The target was the circadian clock protein KaiB: MNSEHENTAGSDDPEVWELRLYVAGQTPKSMQALQNLRRICEEHLAGRYRIEVIDLHKHPKLAKQDEIVAIPTLVRKLPDPIRRVIGDLSNVEKALIGLQLVPASTP

The starting antibody Fv, with its heavy chain (HC) and light chain (LC) each numbered sequentially, was: VH: QVQLVQSGAEVKKPGASVKVSCKASGYISITMEINWVRQAPGQGLEWMGWISIKDGSKDYAQKVQGRVTMTADTSTSTAYMDLRSLRSDDTAVYYCARRGYEHGPLGLDVWGQGTTVTVSS VL: DIVMTQTPLSLSVTPGQPASISCKSSQSFNDKNNFLFLYWYLQKPGQPPQLLIYELSNRASGVPDRFSGSGSGTDFTLKISRVEAEDVGIYYCMQSIQDPITFGQGTKVEIK

Computed backbone of the complex, before any changes:
């Protein structure tokens, strides 16, 4: 389920990426992952993304439901297909590949 | 477009209870954490706790622990805040607010219009 | 509980002049990620609070560039470079580093 289902969007709206960052508490590693994700999204997806931070200490049932086996884990829910990136996203190149974002280095 | 629409104003006597609703429409996050914040006349903002509409997880501010119950109805995307044993100093505007995910996912980005609760003899 | 202390509590400003609001926390935000937890809200007369600045220094959608946020450690500042009539209201800082979420006492901004 995504926001296009429930909203009357403006004409020709680009796809909005739905990203979930699963964490266990507001630890330095988890918050570094959020900072890294924010930077990646502003650089590559400005105006076209939503990030939800899901704290598994606050929402313990979601770890099993969403098959989270490590923290932090980034899940791209939209666009299809679903992608998962484990770790704090400190390696930007690996994160971009895992999210299927095209690096701007190709002439 | 995300909106939080709250139930109407309430006038109550001391000792009574009040239940305020907060219906979310538009885009709904997986957790849909709804925070409750109140504002007594001429005063600042006081956080009361939160509830997830999706999974029912919740926590209450210690100052209202024991007098507040927060519930949610996933099928209608509605959160409720029930405050019991009302006192005159519970007179306030009660707001619901969504935990953000577009602009600062650790903040409160969308607020309901507020529900005035007046507790008087 | 983390106490957020705003100064001044009231500010009367001539139109077109700058305004500055200080917010001080009772605990240091010493982690390099502490900026993620500081927010500013504006409550215009008769309205609910609305998000103004998120994560220390980022303007929410539709917020004019005359608003800027900054700070570190325990000391945070909201600046309005040129106050306009639409800026009247009560400004609150907020921390979300730990529960309970707490707000400053508010700073009422009025036009002279």
């Amino acid at each position: 389920m995504n926001s296009e289902h429930e909203n009357t969007a403006g004409s020709d709206d680009p796809e909005v990426w739905e990203l979930r960052l699963y964490v266990a508490g507001q630890t330095p590693k988890s918050m570094q992952a959020l900072q890294n994700l924010r930077r990646i999204c502003e650089e590559h997806l400005a105006g076209r993304y939503r990030i939800e931070v899901i704290d598994l200490h606050k929402h313990p049932k979601l770890a099993k439901q969403d098959e989270i086996v490590a923290i932090p884990t980034l899940v791209r829910k939209l666009p299809d297909p679903i992608r998962r990136v484990i770790g704090d996203l400190s390696n930007v190149e690996k994160a971009l590949i895992g999210l299927q974002l095209v690096p701007a280095s190709t002439p | 477009q995300v909106q939080l629409v709250q139930s109407g104003a309430e006038v109550k006597k001391p000792g009574a209870s009040v239940k305020v609703s907060c219906k979310a429409s538009g885009y709904i996050s997986i957790t849909m954490e709804i925070n409750w914040v109140r504002q007594a006349p001429g005063q600042g903002l006081e956080w009361m706790g939160w509830i997830s509409i999706k999974d029912g997880s919740k926590d209450y501010a210690q100052k209202v622990q024991g007098r507040v119950t927060m519930t949610a109805d996933t099928s209608t995307s509605t959160a409720y805040m029930d405050l019991r044993s009302l006192r005159s100093d519970d007179t306030a505007v009660y707001y619901c607010a969504r935990r953000g995910y577009e602009h600062g996912p650790l903040g409160l980005d969308v607020w309901g219009q507020g529900t005035t609760v007046t507790v008087s003899s | 509980d983390i106490v957020m202390t705003q100064t001044p509590l009231s500010l009367s400003v001539t139109p077109g002049q700058p305004a500055s609001i200080s917010c001080k926390s009772s605990q240091s935000f010493n982690d390099k990620n502490n900026f993620l937890f500081l927010y500013w809200y504006l409550q215009k007369p008769g309205q609910p609070p609305q998000l103004l600045i998120y994560e220390l220094s980022n303007r929410a959608s539709g917020v004019p560039d005359r608003f800027s946020g900054s700070g570190s450690g325990t000391d945070f500042t909201l600046k309005i470079s040129r106050v306009e009539a639409e800026d009247v209201g009560i400004y609150y800082c907020m921390q979300s580093i730990q529960d309970p979420i707490t707000f400053g006492q508010g700073t009422k901004v009025e036009i002279k």

All structures and outcomes here were computed predictions, and nothing was measured.

The first trial changed HC D to Y at position 55 and P to F at position 105. This variant was predicted to bind better and became the working design. HC Y55 traded aspartate's hydrogen bond to target H59 for packing against target L62, a natural partner for an aromatic ring. HC F105 lost proline's contacts with target L34 and V53, but the neighbouring HC G104 backbone gained hydrogen bonds to target R38 and I51. Either substitution could have been responsible.

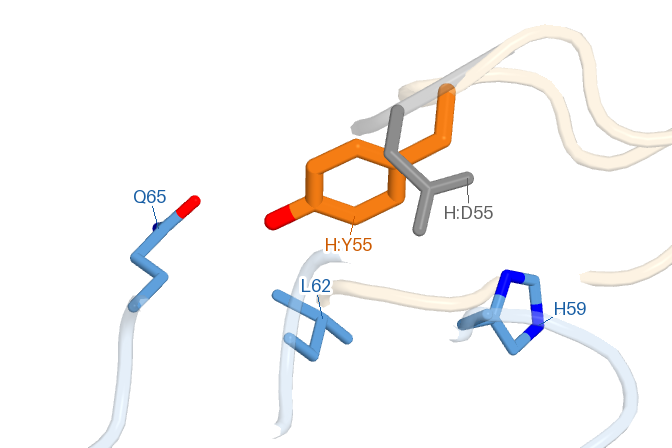
HC D to Y at position 55, with the old side chain gray, the new one orange, and target H59, L62 and Q65 blue. Dashes in these pictures mark polar contacts in a single prediction; the text follows the consensus of the predictions, so the two can differ.

Next came HC G to E at position 104 and LC F to W at position 37. The pair was predicted to bind far worse and was discarded. No reliable pose emerged, but larger side chains may have disturbed the HC G104 backbone bonds or the fit of LC F37 against target Q26 and M31.

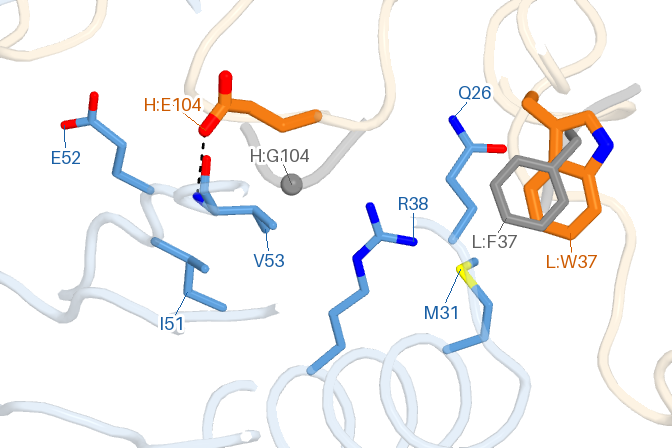
HC G to E at position 104 and LC F to W at position 37, with target Q26, M31, R38 and I51.

The third trial combined HC I to P at position 30, HC T to S at position 31 and LC I to L at position 97. Predicted to bind better, it became the working design. HC S31 kept threonine's hydrogen bonds to target E52 and packed against that residue instead of target I54 and H59. HC P30 retained only the contact with target R20, while LC L97 preserved a backbone bond to target Q26. These contacts did not clearly explain the gain.

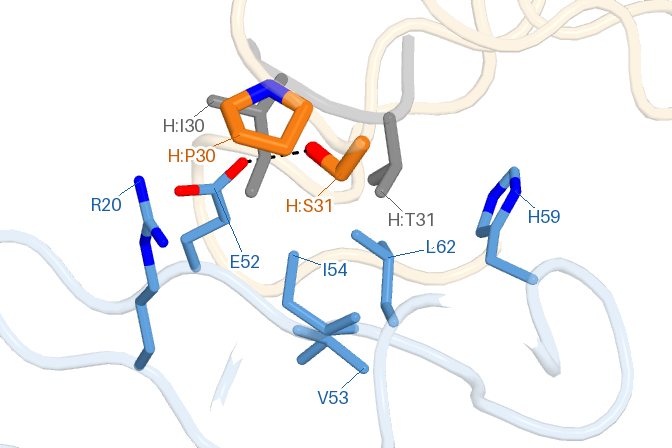
HC T to S at position 31 and I to P at position 30, with target R20, E52 and I54.

Changing LC F to Y at position 37 and L to I at position 97 gave a variant predicted to bind far worse, which was dropped. The tyrosine hydrogen-bonded to the backbone of target Q26 and T27 but left target M31. The pose shifted, and LC position 97 and HC G104 lost their backbone bonds, suggesting that new hydrogen bonds need not repay a disturbed fit.

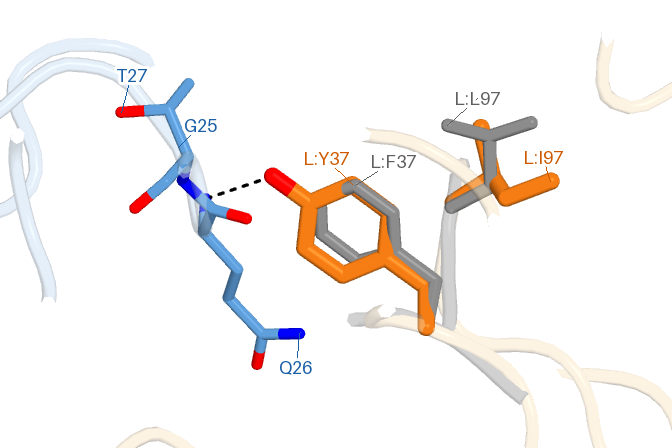
LC F to Y at position 37 and L to I at position 97 near target Q26 and T27, with the old binder overlaid on the new pose.

With HC Y to F at position 55 and LC N to L at position 33, the antibody was predicted to bind about as well, so the working design stood. HC F55 still lay against target L62, hinting that the hydroxyl was dispensable. LC L33 replaced a hydrogen bond to target Q32 with packing.

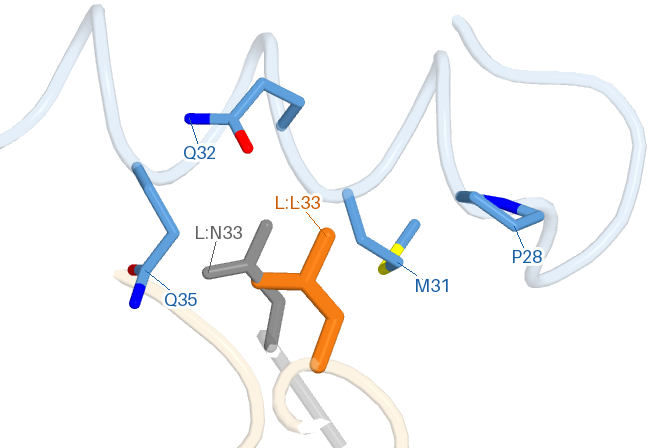
LC N to L at position 33, with target M31 and Q32.

The sixth trial, HC S to A at position 52 and R to Y at position 99, was predicted to bind worse and was set aside. HC position 52 only grazed target H59 either way. Replacing the arginine removed a positive charge near target K58, but also a hydrogen bond to target Q26, and HC Y101 lost its hold on target V53 and K58. Those losses may have outweighed any relief from repulsion.

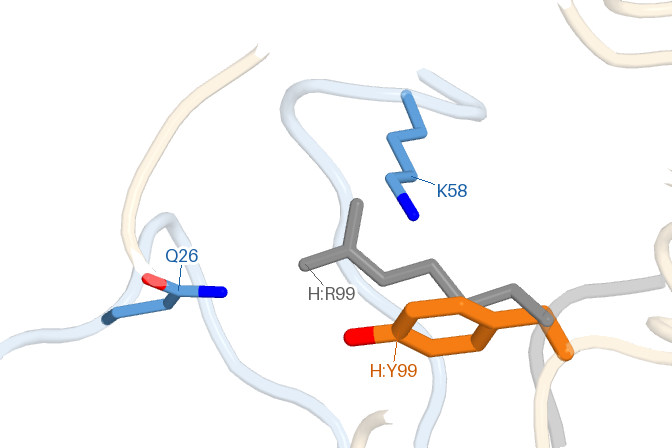
HC R to Y at position 99, with target Q26 and K58.

HC S to T at position 31 was then paired with LC D to N at position 31. The result was predicted to bind worse, and neither was kept. LC N31 still rested against target P28. HC T31 packed against target I54 and H59 but lost the backbone bond to target E52, perhaps because its extra methyl group altered how the loop sat.

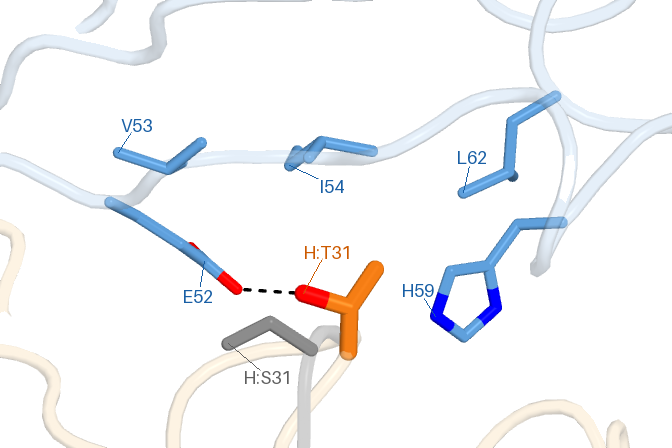
HC S to T at position 31, with target E52, I54 and H59.

The eighth trial made three HC substitutions: E to Y at position 33, W to Y at position 50 and Y to F at position 55. It was predicted to bind far worse and was rejected. Without a dependable pose the cause was uncertain, though both the glutamate's salt bridge and the tryptophan's packing had served target K58.

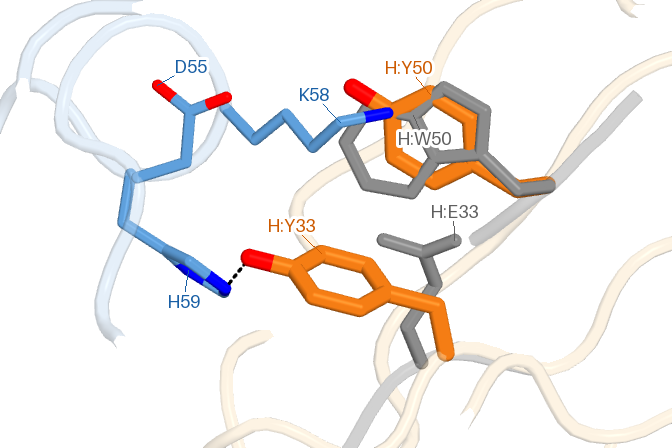
HC E to Y at position 33 and W to Y at position 50, with target K58 and H59.

A variant with HC P to I at position 30 and L to I at position 106 was predicted to bind better and became the working design. HC I30 regained packing against target E52 and I54 and a backbone bond to E52, plausibly because isoleucine has the amide hydrogen that proline lacks. HC I106 gave up leucine's contact with target M31, and HC H103 took over from G104 in bonding to target R38 and I51. Neither substitution was tested alone.

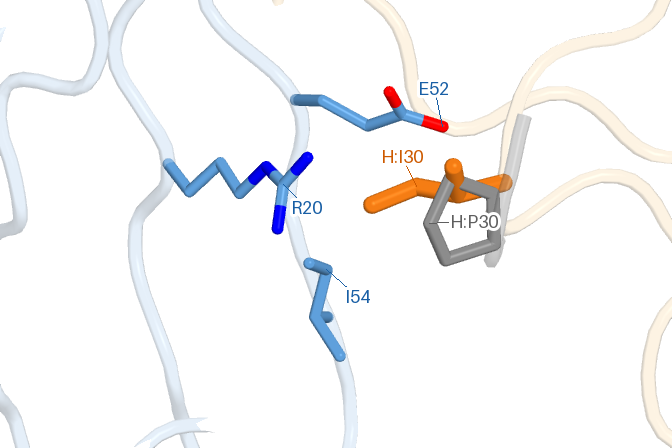
HC P to I at position 30, with target R20, E52 and I54.

The tenth trial joined HC S to T at position 31 with G to A at position 104. It was predicted to bind far worse and went no further. HC T31 kept its hydrogen bonds to target E52, and HC A104, like glycine, hardly met the target. Packing elsewhere against target P28, V53 and K58 disappeared. The loop may have needed glycine's flexibility, but the contacts left the size of the drop unexplained.

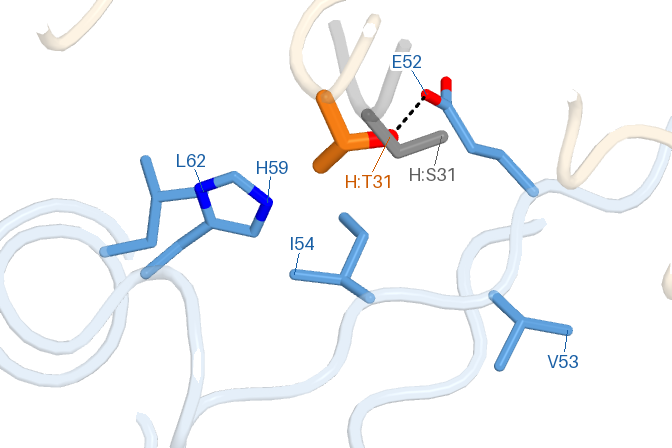
HC S to T at position 31, with target E52, V53, I54 and H59.

Substituting HC S to D at position 29 and Y to V at position 101 produced a design predicted to bind far worse, and it was discarded. Aspartate put a negative charge beside target E52, where serine had offered a hydrogen bond. Valine lost tyrosine's backbone pairing and packing with target V53, along with its bond to target K58.

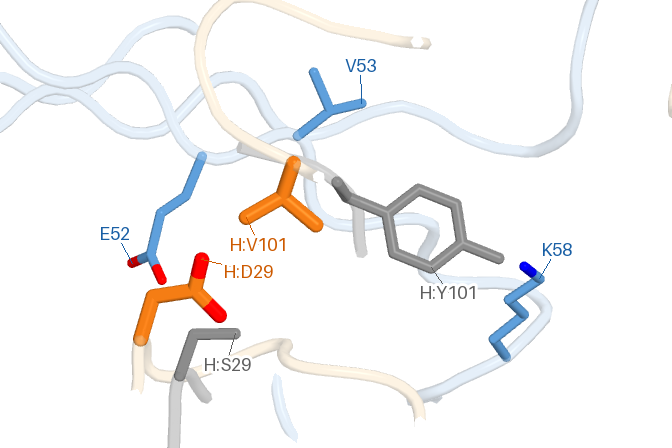
HC Y to V at position 101 and S to D at position 29, with target E52, V53 and K58.

The twelfth trial introduced HC F to K at position 105 and LC D to F at position 31. It was predicted to bind worse, leaving the working design unchanged. HC F105 had by then settled against target M31, L34 and V53, a hydrophobic patch poorly suited to lysine, which only brushed target R38. LC F31 maintained the contact with target P28.

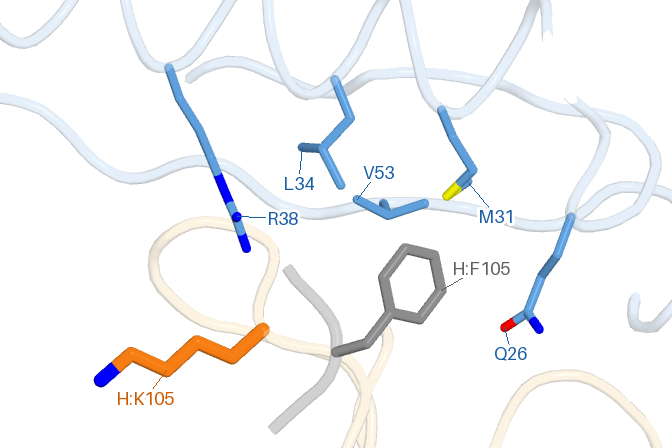
HC F to K at position 105, with target M31, L34, R38 and V53.

Next were HC I to V at position 30, E to D at position 33 and G to F at position 104. This combination was predicted to bind far worse and was dropped. HC F104 reached target L34 and V53, but HC V30 lost nearly all of isoleucine's contacts. HC D33 made no salt bridge to target K58, probably because aspartate was too short.

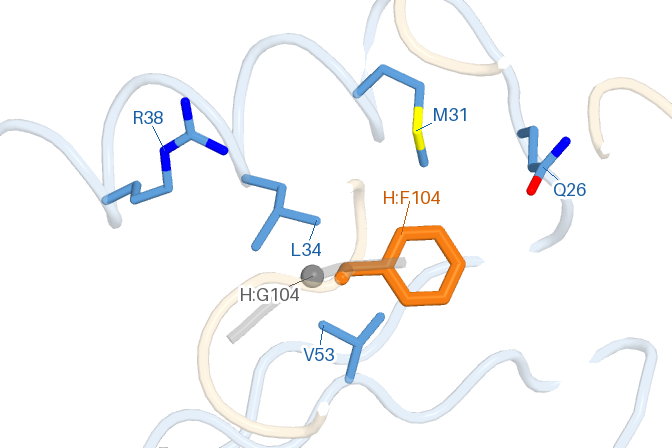
HC G to F at position 104, with target L34 and V53.

The fourteenth trial combined HC I to P at position 30 with LC L to Y at position 36 and L to I at position 97. Predicted to bind far worse, it was not retained. Proline again lacked the backbone bond to target E52, and LC Y36 lost leucine's packing against target M31. LC I97 kept its bond to target Q26, but neighbouring LC S96 did not.

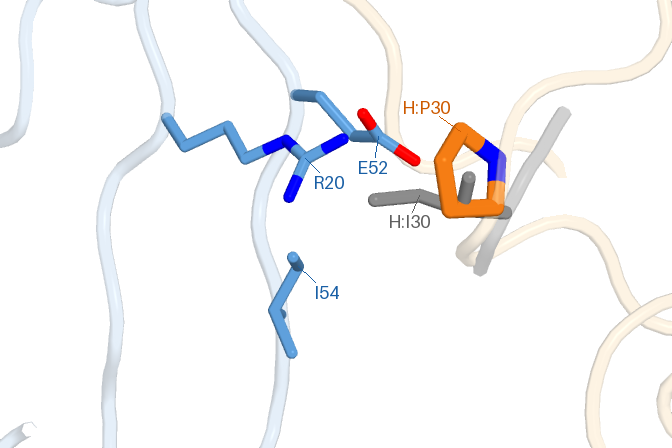
HC I to P at position 30, with target R20, E52 and I54.

With LC L to R at position 36 and E to D at position 55, the antibody was predicted to bind far worse, and the working design stood. Neither new residue held a steady contact. Arginine was presumably a poor partner for nonpolar target M31, and the shorter aspartate lost the salt bridge to target R38.

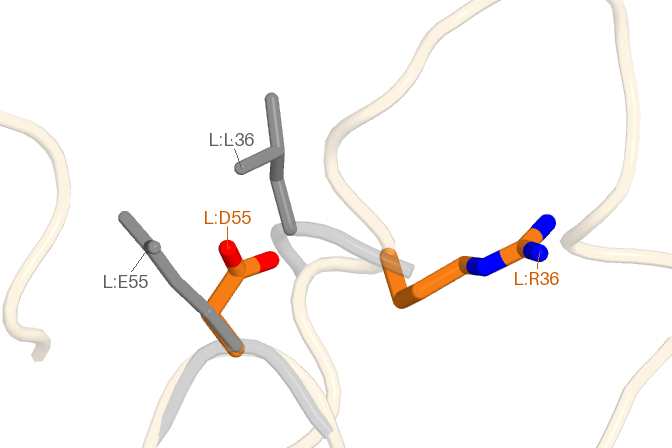
LC L to R at position 36 and E to D at position 55, with the old binder overlaid on the new pose and no target residues drawn.

The best design came from the ninth trial and was predicted to bind far better than the start. It differed by HC S31, Y55, F105 and I106 and LC L97: VH: QVQLVQSGAEVKKPGASVKVSCKASGYISISMEINWVRQAPGQGLEWMGWISIKYGSKDYAQKVQGRVTMTADTSTSTAYMDLRSLRSDDTAVYYCARRGYEHGFIGLDVWGQGTTVTVSS VL: DIVMTQTPLSLSVTPGQPASISCKSSQSFNDKNNFLFLYWYLQKPGQPPQLLIYELSNRASGVPDRFSGSGSGTDFTLKISRVEAEDVGIYYCMQSLQDPITFGQGTKVEIK

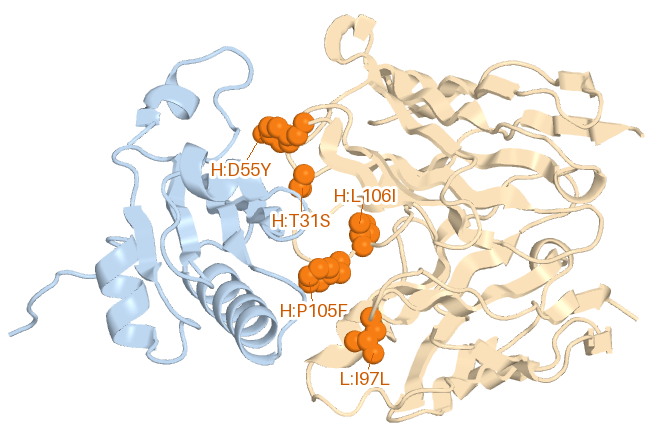
The whole final complex, with the target pale blue, the binder pale orange and side chains that differ from the start as orange spheres.

Because substitutions always came in groups, the preferences at single positions remained inferences. Along the target strand around E52, the predictions favored small hydroxyl side chains at HC 29 and 31, isoleucine at HC 30, and backbone pairing through HC Y101 and H103, with glycine kept at HC 104. They favored an aromatic ring at HC 55 for target L62, and nonpolar HC F105, LC L36 and LC F37 around target M31. Glutamates at HC 33 and LC 55 reached target K58 and R38 respectively, HC W50 packed against target K58 and H59, and the backbones of LC S96 and L97 held target Q26.

The predictions disfavored designs that shortened those glutamates, placed an acid beside target E52, put charge at HC 105 or LC 36, or enlarged HC G104 or LC F37.